Student: The target is chemotaxis protein CheA from Aquisphaera, possibly a single domain of it: MAVSDANSDMFREMFFEEARELLETLDSGLSGDGPPGDSPKRWDPVYRAAHSLKGAAAMVGLAGISQQALAMEKALGQLRTGAAAWGAEISQSLGGQRARLVELIDDEEKRFRAP

The starting antibody Fv, with heavy (HC) and light (LC) chains each numbered sequentially, is: VH: QVQLQQSGAELVKPGASVKLSCKASGYSFKYDFIYWVKQRPGQGLEWIGEIEALFGITNFNEKFKSKATLTVDKSSSTAYMQLSSLTSEDSAVYYCTRDVYFEYWGQGTLVTVSA VL: DIQMTQSPASLSVSVGETVTITCRASENIKNALAWYQQKQGKSPQLLVYAASYLADGVPSRFSGSGSGTQYSLKINSLQSEDFGSYYCQHLYTDVFTFGGGTKLEIK

Co-folded model of the target and the binder:
Amino acid sequence: MAVSDANSDMFREMFFEEARELLETLDSGLSGDGPPGDSPKRWDPVYRAAHSLKGAAAMVGLAGISQQALAMEKALGQLRTGAAAWGAEISQSLGGQRARLVELIDDEEKRFRAP
Amino acid sequence: QVQLQQSGAELVKPGASVKLSCKASGYSFKYDFIYWVKQRPGQGLEWIGEIEALFGITNFNEKFKSKATLTVDKSSSTAYMQLSSLTSEDSAVYYCTRDVYFEYWGQGTLVTVSA
Amino acid sequence: DIQMTQSPASLSVSVGETVTITCRASENIKNALAWYQQKQGKSPQLLVYAASYLADGVPSRFSGSGSGTQYSLKINSLQSEDFGSYYCQHLYTDVFTFGGGTKLEIK
């Protein structure tokens, strides 16, 4: 759906302002042994951050960011249900996906703020 | 302490609309998801939909997509559900919940649709 | 949407008995399943999440098990406070479907 340039700029501004905290949640949750707790439920806040980034990026037309957040959301979904366990392979994969997500957000924010 | 406080019982006529509230306290509402559940008298539970507080992103059970409208007011930490074009089939207790596994439930709001 | 078939619909049992309630999903839900207890006139309360993890404060006589499409809630040595309704729910997709419920009554 097309959005006017003024409205699109406002929603993208809000996206970039909030994305920093969502990325901090991802970074904190993916550090070391993962989020605090002993059960798969410990992953829910990290899952929610990816889910929010996926949805918001899609809403403001940032498809690359949305697709990368979707990939993370799927992996985090398996962790929060217990279908997968935190370990070397999944931590390496999610670490790489987070790094890619940061690059995509930084690139799009630079374009958004360029004169 | 996490609490969800719902608005009081409603007695309404067919064809009217009603707006139910769910006030959250004891945690940070900004990054939360609020889910809504319907229970008709003597019957089971039906998931209506959800709203994400940060961007107001919603997702619905298709059955309720034209019946319910979900909104949030971040400044008051309150989620709302408006039910439109009420019929006797809408007479039920409506719950709000939070957390992906519905760990915290509001006390429910009884809606009675009577001619 | 994923359909959740819960059985039995009702069950009449005595204090001290062991009860098993089952829930079948129409497709693999990868343990994204919760169980709830609802006592007469009260909000539902979470008993089990992720198929087998007990929620805080839930007595150890409750246990959840299963995988894939087949899940069970077991109540050992039923107590008088355990009577009420029980519901399963999948949380695997974006649409969270409940089972039809099981009413557990005193014999």

Tutor: All structures and effects on binding here are predictions, not measurements, and may be mistaken.

Student: What do HC L54I and HC E103L do?

Tutor: They are predicted to be neutral, so the starting design remains the baseline. In CDR-H2, isoleucine keeps leucine's contact with target E18 but loses L22. In CDR-H3, HC L103 gives up a salt bridge to target K41, which suggests that this bridge is dispensable.

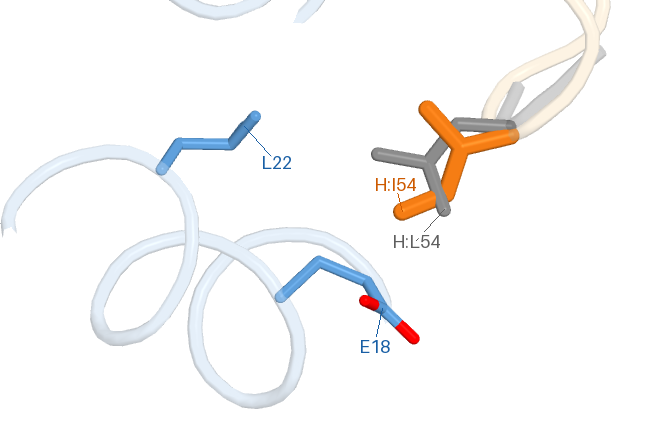
HC L54I beside target E18 and L22, with the old side chain gray, the new one orange and target residues blue. Throughout, dashed lines are the polar contacts of just the one model drawn; some don't hold up in repeat predictions, and the text doesn't count them.

Student: What about HC Y31I with HC D99P?

Tutor: That variant comes out behind in the prediction. HC Y31 in CDR-H1 hydrogen-bonds to target E21 and rests against L22, while HC D99 sits near the like-charged target D44. The variant cannot be placed reliably. Losing the hydrogen bond or constraining CDR-H3 with proline may outweigh any relief from repulsion.

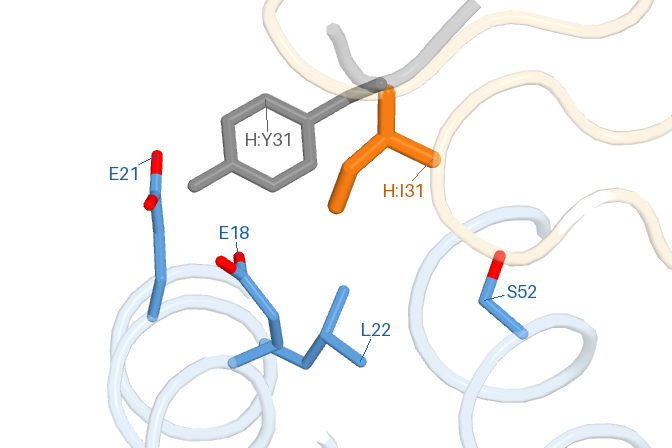
HC Y31I with target E18, E21, L22 and S52.

Student: And HC I57N with HC Y101F?

Tutor: The pair is predicted to be deleterious. HC I57 in CDR-H2 lies against target G55 and A56, whereas HC Y101 in CDR-H3 only grazes the target. The new contacts are uncertain, but polar asparagine may be a poor cover for those small helix residues.

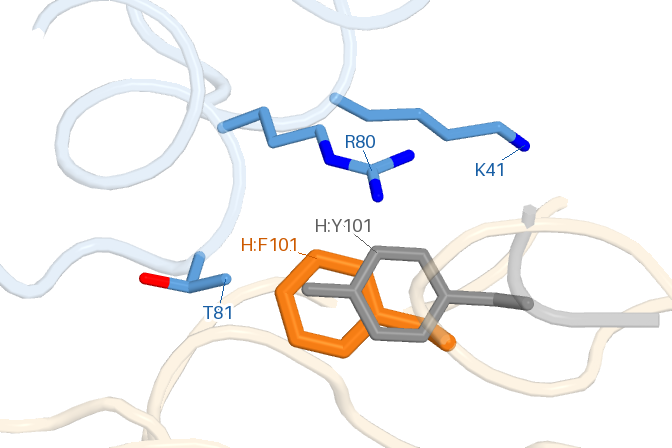
HC Y101F near target K41, R80 and T81.

Student: How do HC K30S and HC E52D fare?

Tutor: They fall behind in the prediction. HC K30 in CDR-H1 forms salt bridges with target E18 and E21, and HC E52 in CDR-H2 just reaches target S52. No dependable arrangement emerges, perhaps because serine removes the charge that complements the acidic pair, or because aspartate is too short.

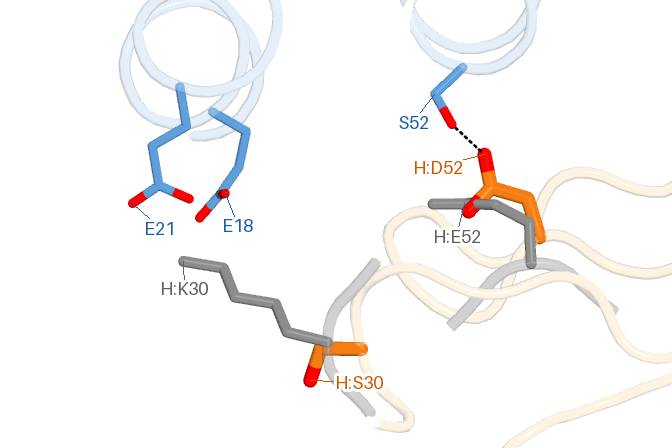
HC E52D and HC K30S with target E18, E21 and S52.

Student: Suppose the changes are HC L54S and LC K30G?

Tutor: The predicted effect is deleterious. HC L54 sits against target E18 and L22, and LC K30 in CDR-L1 touches target A83. Both replacements strip away side-chain bulk and probably packing, although the variant's position is too uncertain to show it.

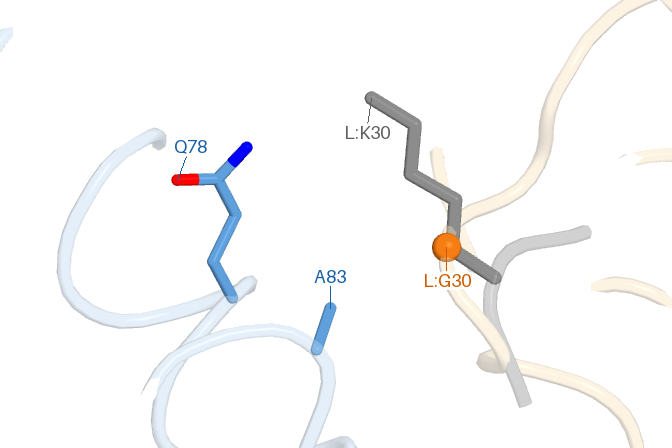
LC K30G near target Q78 and A83.

Student: What happens with LC K30R and LC Y49F?

Tutor: This variant comes out ahead in the prediction and becomes the baseline. Arginine keeps the contact with target A83. In the framework, LC F49 still lies against target S39 and K41 but lacks tyrosine's hydrogen bond to S39. These contacts do not explain the gain.

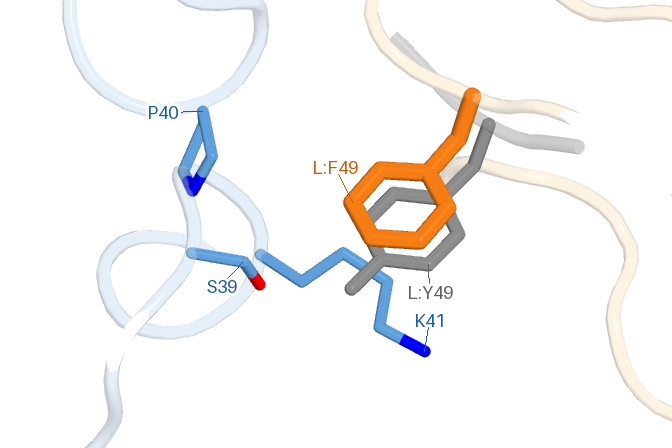
LC Y49F beside target S39, P40 and K41.

Student: How about HC Y31R with HC F55L?

Tutor: They are predicted to be strongly deleterious. In the baseline, HC Y31 bonds to target E21, and HC F55 in CDR-H2 nestles among target M14, E18, L22, S52 and A56. The variant has no trustworthy placement. Removing both rings plausibly leaves this partly hydrophobic surface poorly covered.

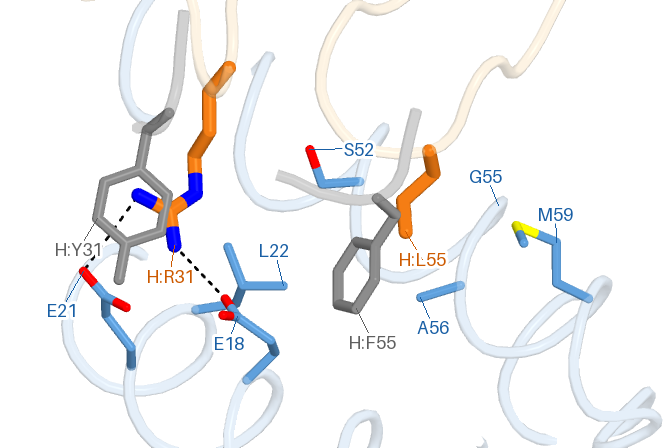
HC F55L and HC Y31R with target E18, E21, L22, S52 and A56.

Student: And HC E52P with HC R98S?

Tutor: That pair lands far behind in the prediction. HC E52 hydrogen-bonds to target S52 in this baseline, and HC R98 in CDR-H3 lies near the like-charged target R48. The new geometry is unresolved. Serine should ease repulsion, but proline cannot keep the side-chain bond and may distort CDR-H2.

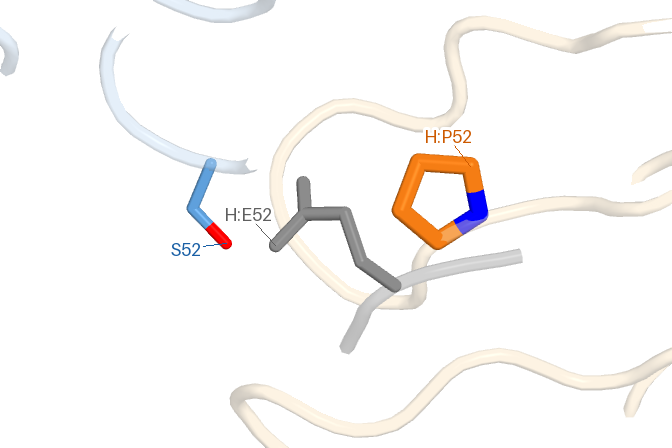
HC E52P beside target S52.

Student: What follows from HC D99N and HC Y101T?

Tutor: A strongly deleterious effect is predicted. HC Y101 here leans on target K41 and T81 and bonds to the T81 backbone, which threonine may be too short to do. Neutralizing HC D99 near target D44 does not rescue the pair. Without a reliable structure, either change could be responsible.

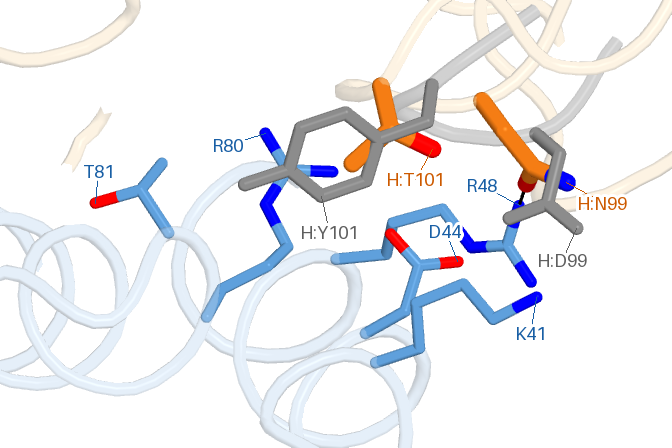
HC Y101T and HC D99N with target K41, D44, R48, R80 and T81.

Student: What about HC I57F with HC Y101Q?

Tutor: They come out far ahead in the prediction, and both enter the baseline. HC F57 keeps isoleucine's contacts with target G55 and A56 and adds S52 and M59. A flat ring probably suits the opening that glycine leaves on a helix. HC Q101 trades tyrosine's contacts for a hydrogen bond to target D44.

Elsewhere, HC Y31 gains a bond to target E18 and HC V100 reaches target Y47, while HC E52 loses its bond to target S52. The credit cannot be assigned to either change alone.

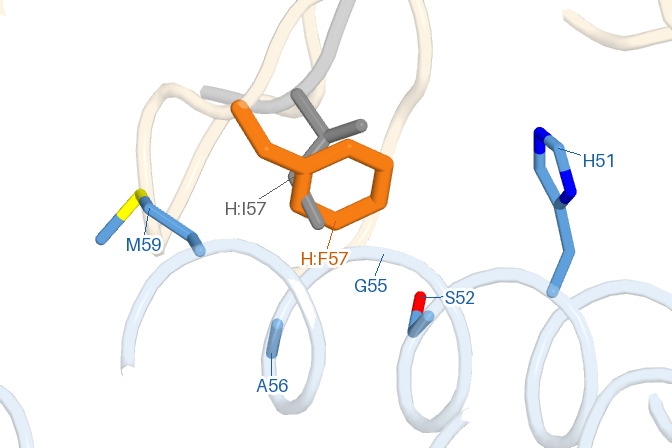
HC I57F with target H51, S52, G55, A56 and M59.

Student: How does HC L54I do alongside HC F55Y?

Tutor: The combination is predicted to be strongly deleterious. HC L54 touches target E18, and HC F55 fits among target M14, F15, E18 and A56; their replacements cannot be located with confidence. Since HC L54I belongs to an earlier neutral pair, suspicion falls on tyrosine's hydroxyl entering a largely nonpolar site.

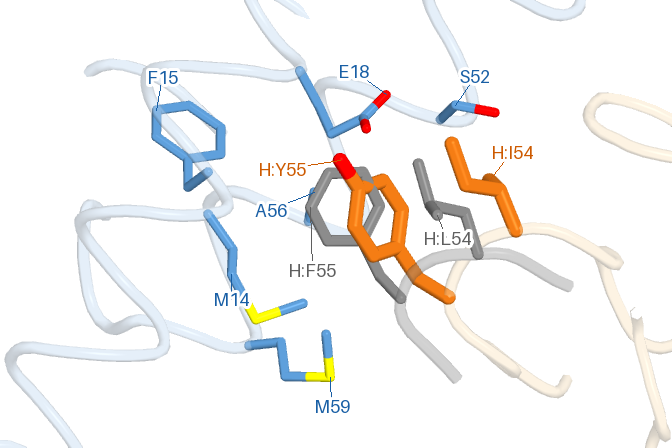
HC F55Y and HC L54I with target M14, F15, E18 and A56.

Student: And HC F55W with HC F57L?

Tutor: This variant trails far behind in the prediction. Tryptophan retains the neighbors of HC F55 and adds target M59, but HC L57 keeps only target G55 and M59, losing S52 and A56. HC L54 also leaves target E18. The larger ring may crowd the loop, or leucine may cover too little helix.

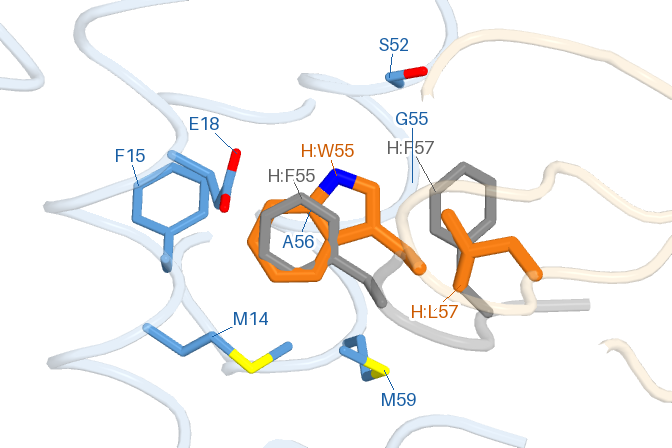
HC F55W and HC F57L with target M14, F15, E18, S52, G55, A56 and M59.

Student: What do HC E50R and LC Y53K do?

Tutor: They are predicted to be strongly deleterious. HC E50 in CDR-H2 hydrogen-bonds to target H51, and LC Y53 in CDR-L2 rests on target S39 and P40. No clear binding arrangement remains. Both interactions may be lost, and added positive charge may be unwelcome on a face bearing target K41 and R48.

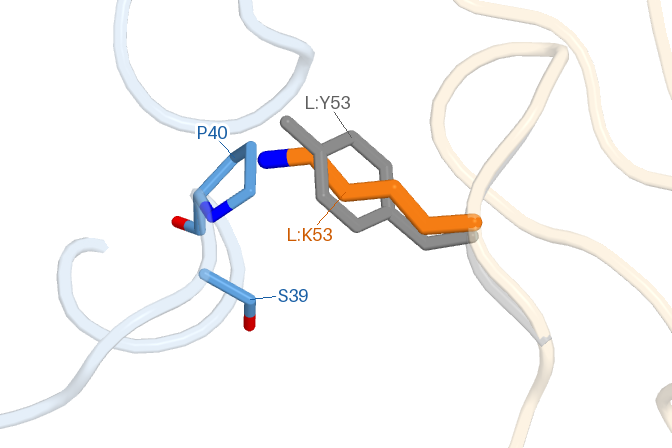
LC Y53K near target S39 and P40, with the variant overlaid on the baseline's pose.

Student: What if HC Y31F accompanies LC Y53R?

Tutor: The prediction puts that far behind. Phenylalanine lacks the hydroxyl that lets HC Y31 bond to target E18 and E21, and arginine replaces the ring against target S39 and P40. The new contacts are unclear, so either tyrosine, or both, may matter.

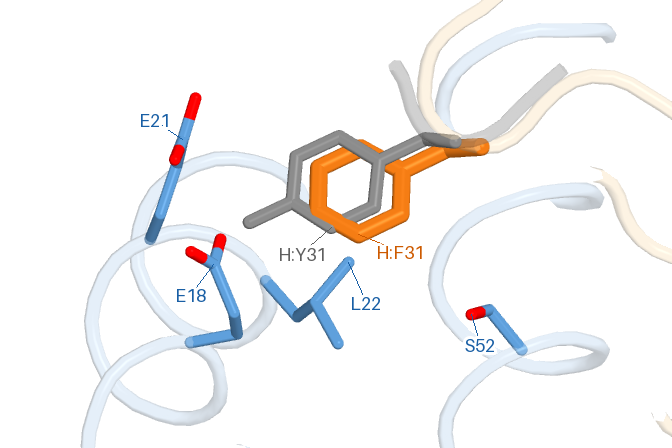
HC Y31F with target E18, E21, L22 and S52.

Student: How do HC K30R and LC F96Y compare with the baseline?

Tutor: They are predicted to be beneficial and are carried forward. HC R30 preserves the salt bridges to target E18 and E21. In CDR-L3, LC Y96 brushes target H51, where phenylalanine has no steady contact. HC F33 also gains contact with target S52, and HC V100 a backbone hydrogen bond with target R80, so the benefit may reflect small adjustments across the interface.

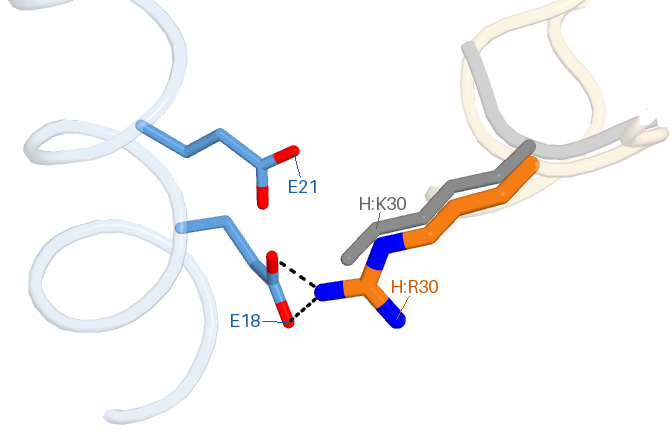
HC K30R beside target E18 and E21.

Student: And HC L54R with LC F49Y?

Tutor: That variant comes out ahead in the prediction and is the new baseline. HC R54 still lies against target E18 and adds salt bridges to E18 and E21, a plausible match for this acidic patch. LC Y49 restores the hydrogen bond to target S39. Either could help, even though HC Y31 loses its bond to target E18.

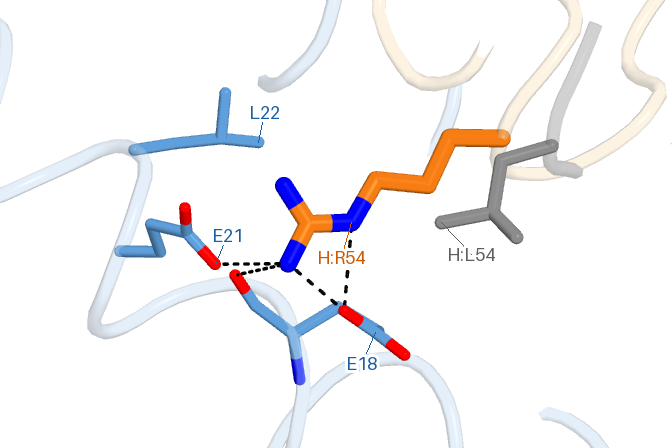
HC L54R with target E18, E21 and L22.

Student: What about HC F29L with HC R54L?

Tutor: The predicted effect is strongly deleterious. HC L54 touches target E18 but cannot form arginine's salt bridges, and HC F55 loses target L22. This supports a role for the positive charge. However, HC F29L could also disturb CDR-H1 from within, though neither residue there steadily contacts the target.

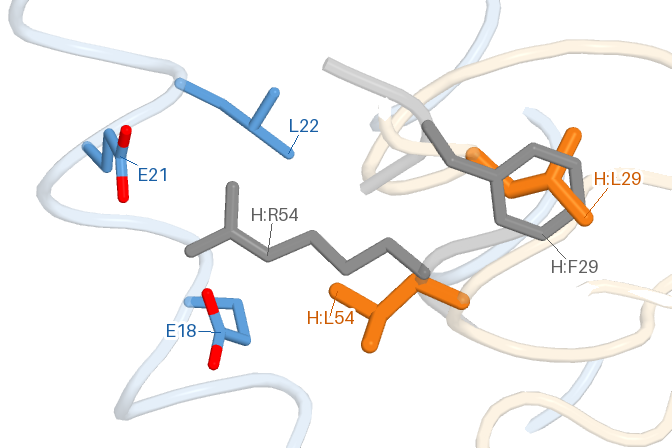
HC R54L and HC F29L with target E18, E21 and L22.

Student: How do HC F33Y and LC Y49Q fare?

Tutor: They come out far behind in the prediction. HC F33 in CDR-H1 contacts target R48, H51 and S52, whereas tyrosine keeps only H51. LC Q49 loses the bond to target S39 and scarcely reaches K41. The binder shifts, separating HC F55 from target F15 and HC F57 from target A56, so one or both original rings may help set its orientation.

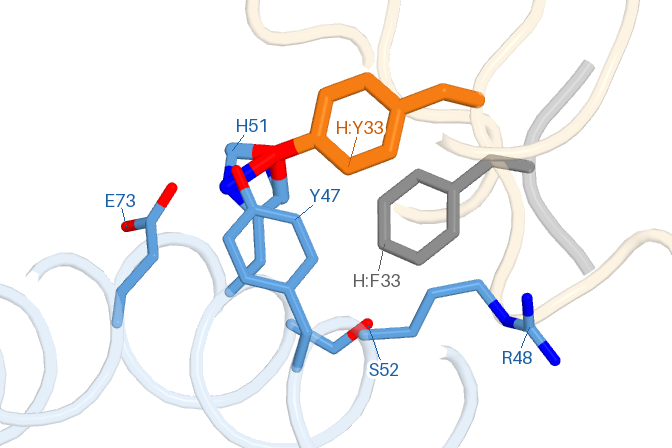
HC F33Y with target Y47, R48, H51, S52 and E73.

Student: Which design is best overall?

Tutor: The one carrying HC K30R, L54R, I57F and Y101Q, plus LC K30R and F96Y, with LC Y49 restored. It comes out far ahead of the start in the prediction, and its modelled interface is confident.

Its sequence is: VH: QVQLQQSGAELVKPGASVKLSCKASGYSFRYDFIYWVKQRPGQGLEWIGEIEARFGFTNFNEKFKSKATLTVDKSSSTAYMQLSSLTSEDSAVYYCTRDVQFEYWGQGTLVTVSA VL: DIQMTQSPASLSVSVGETVTITCRASENIRNALAWYQQKQGKSPQLLVYAASYLADGVPSRFSGSGSGTQYSLKINSLQSEDFGSYYCQHLYTDVYTFGGGTKLEIK

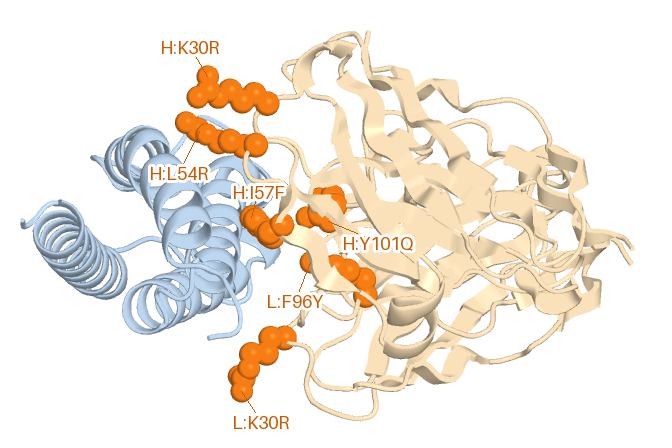
The whole final complex, with the target pale blue, the binder pale orange and side chains that differ from the start as orange spheres.

Student: What does this target want from a binder?

Tutor: The predictions favor arginines at HC 30 and 54 facing target E18 and E21, with tyrosine at HC 31 for hydrogen bonding and packing. They favor phenylalanines along the helices: HC F55 against target M14, F15 and L22, HC F57 over target G55, A56 and M59, and HC F33 against target R48 and H51.

Around that core, the favored design has HC E50 and E52 bonding to target H51 and S52, compact HC V100 against target Y47 and R80, and glutamine at HC 101. LC Y49 and Y53 cover target S39 to K41, while LC R30 meets target Q78 and T81.

Because the changes come in pairs, individual preferences remain inferences. Still, the predictions argue against adding hydroxyls at HC 33 or 55, resizing the ring at HC 55, shrinking HC 57, replacing HC Y31, putting proline at HC 52 or 99, or placing positive charge at HC 50 or LC 53.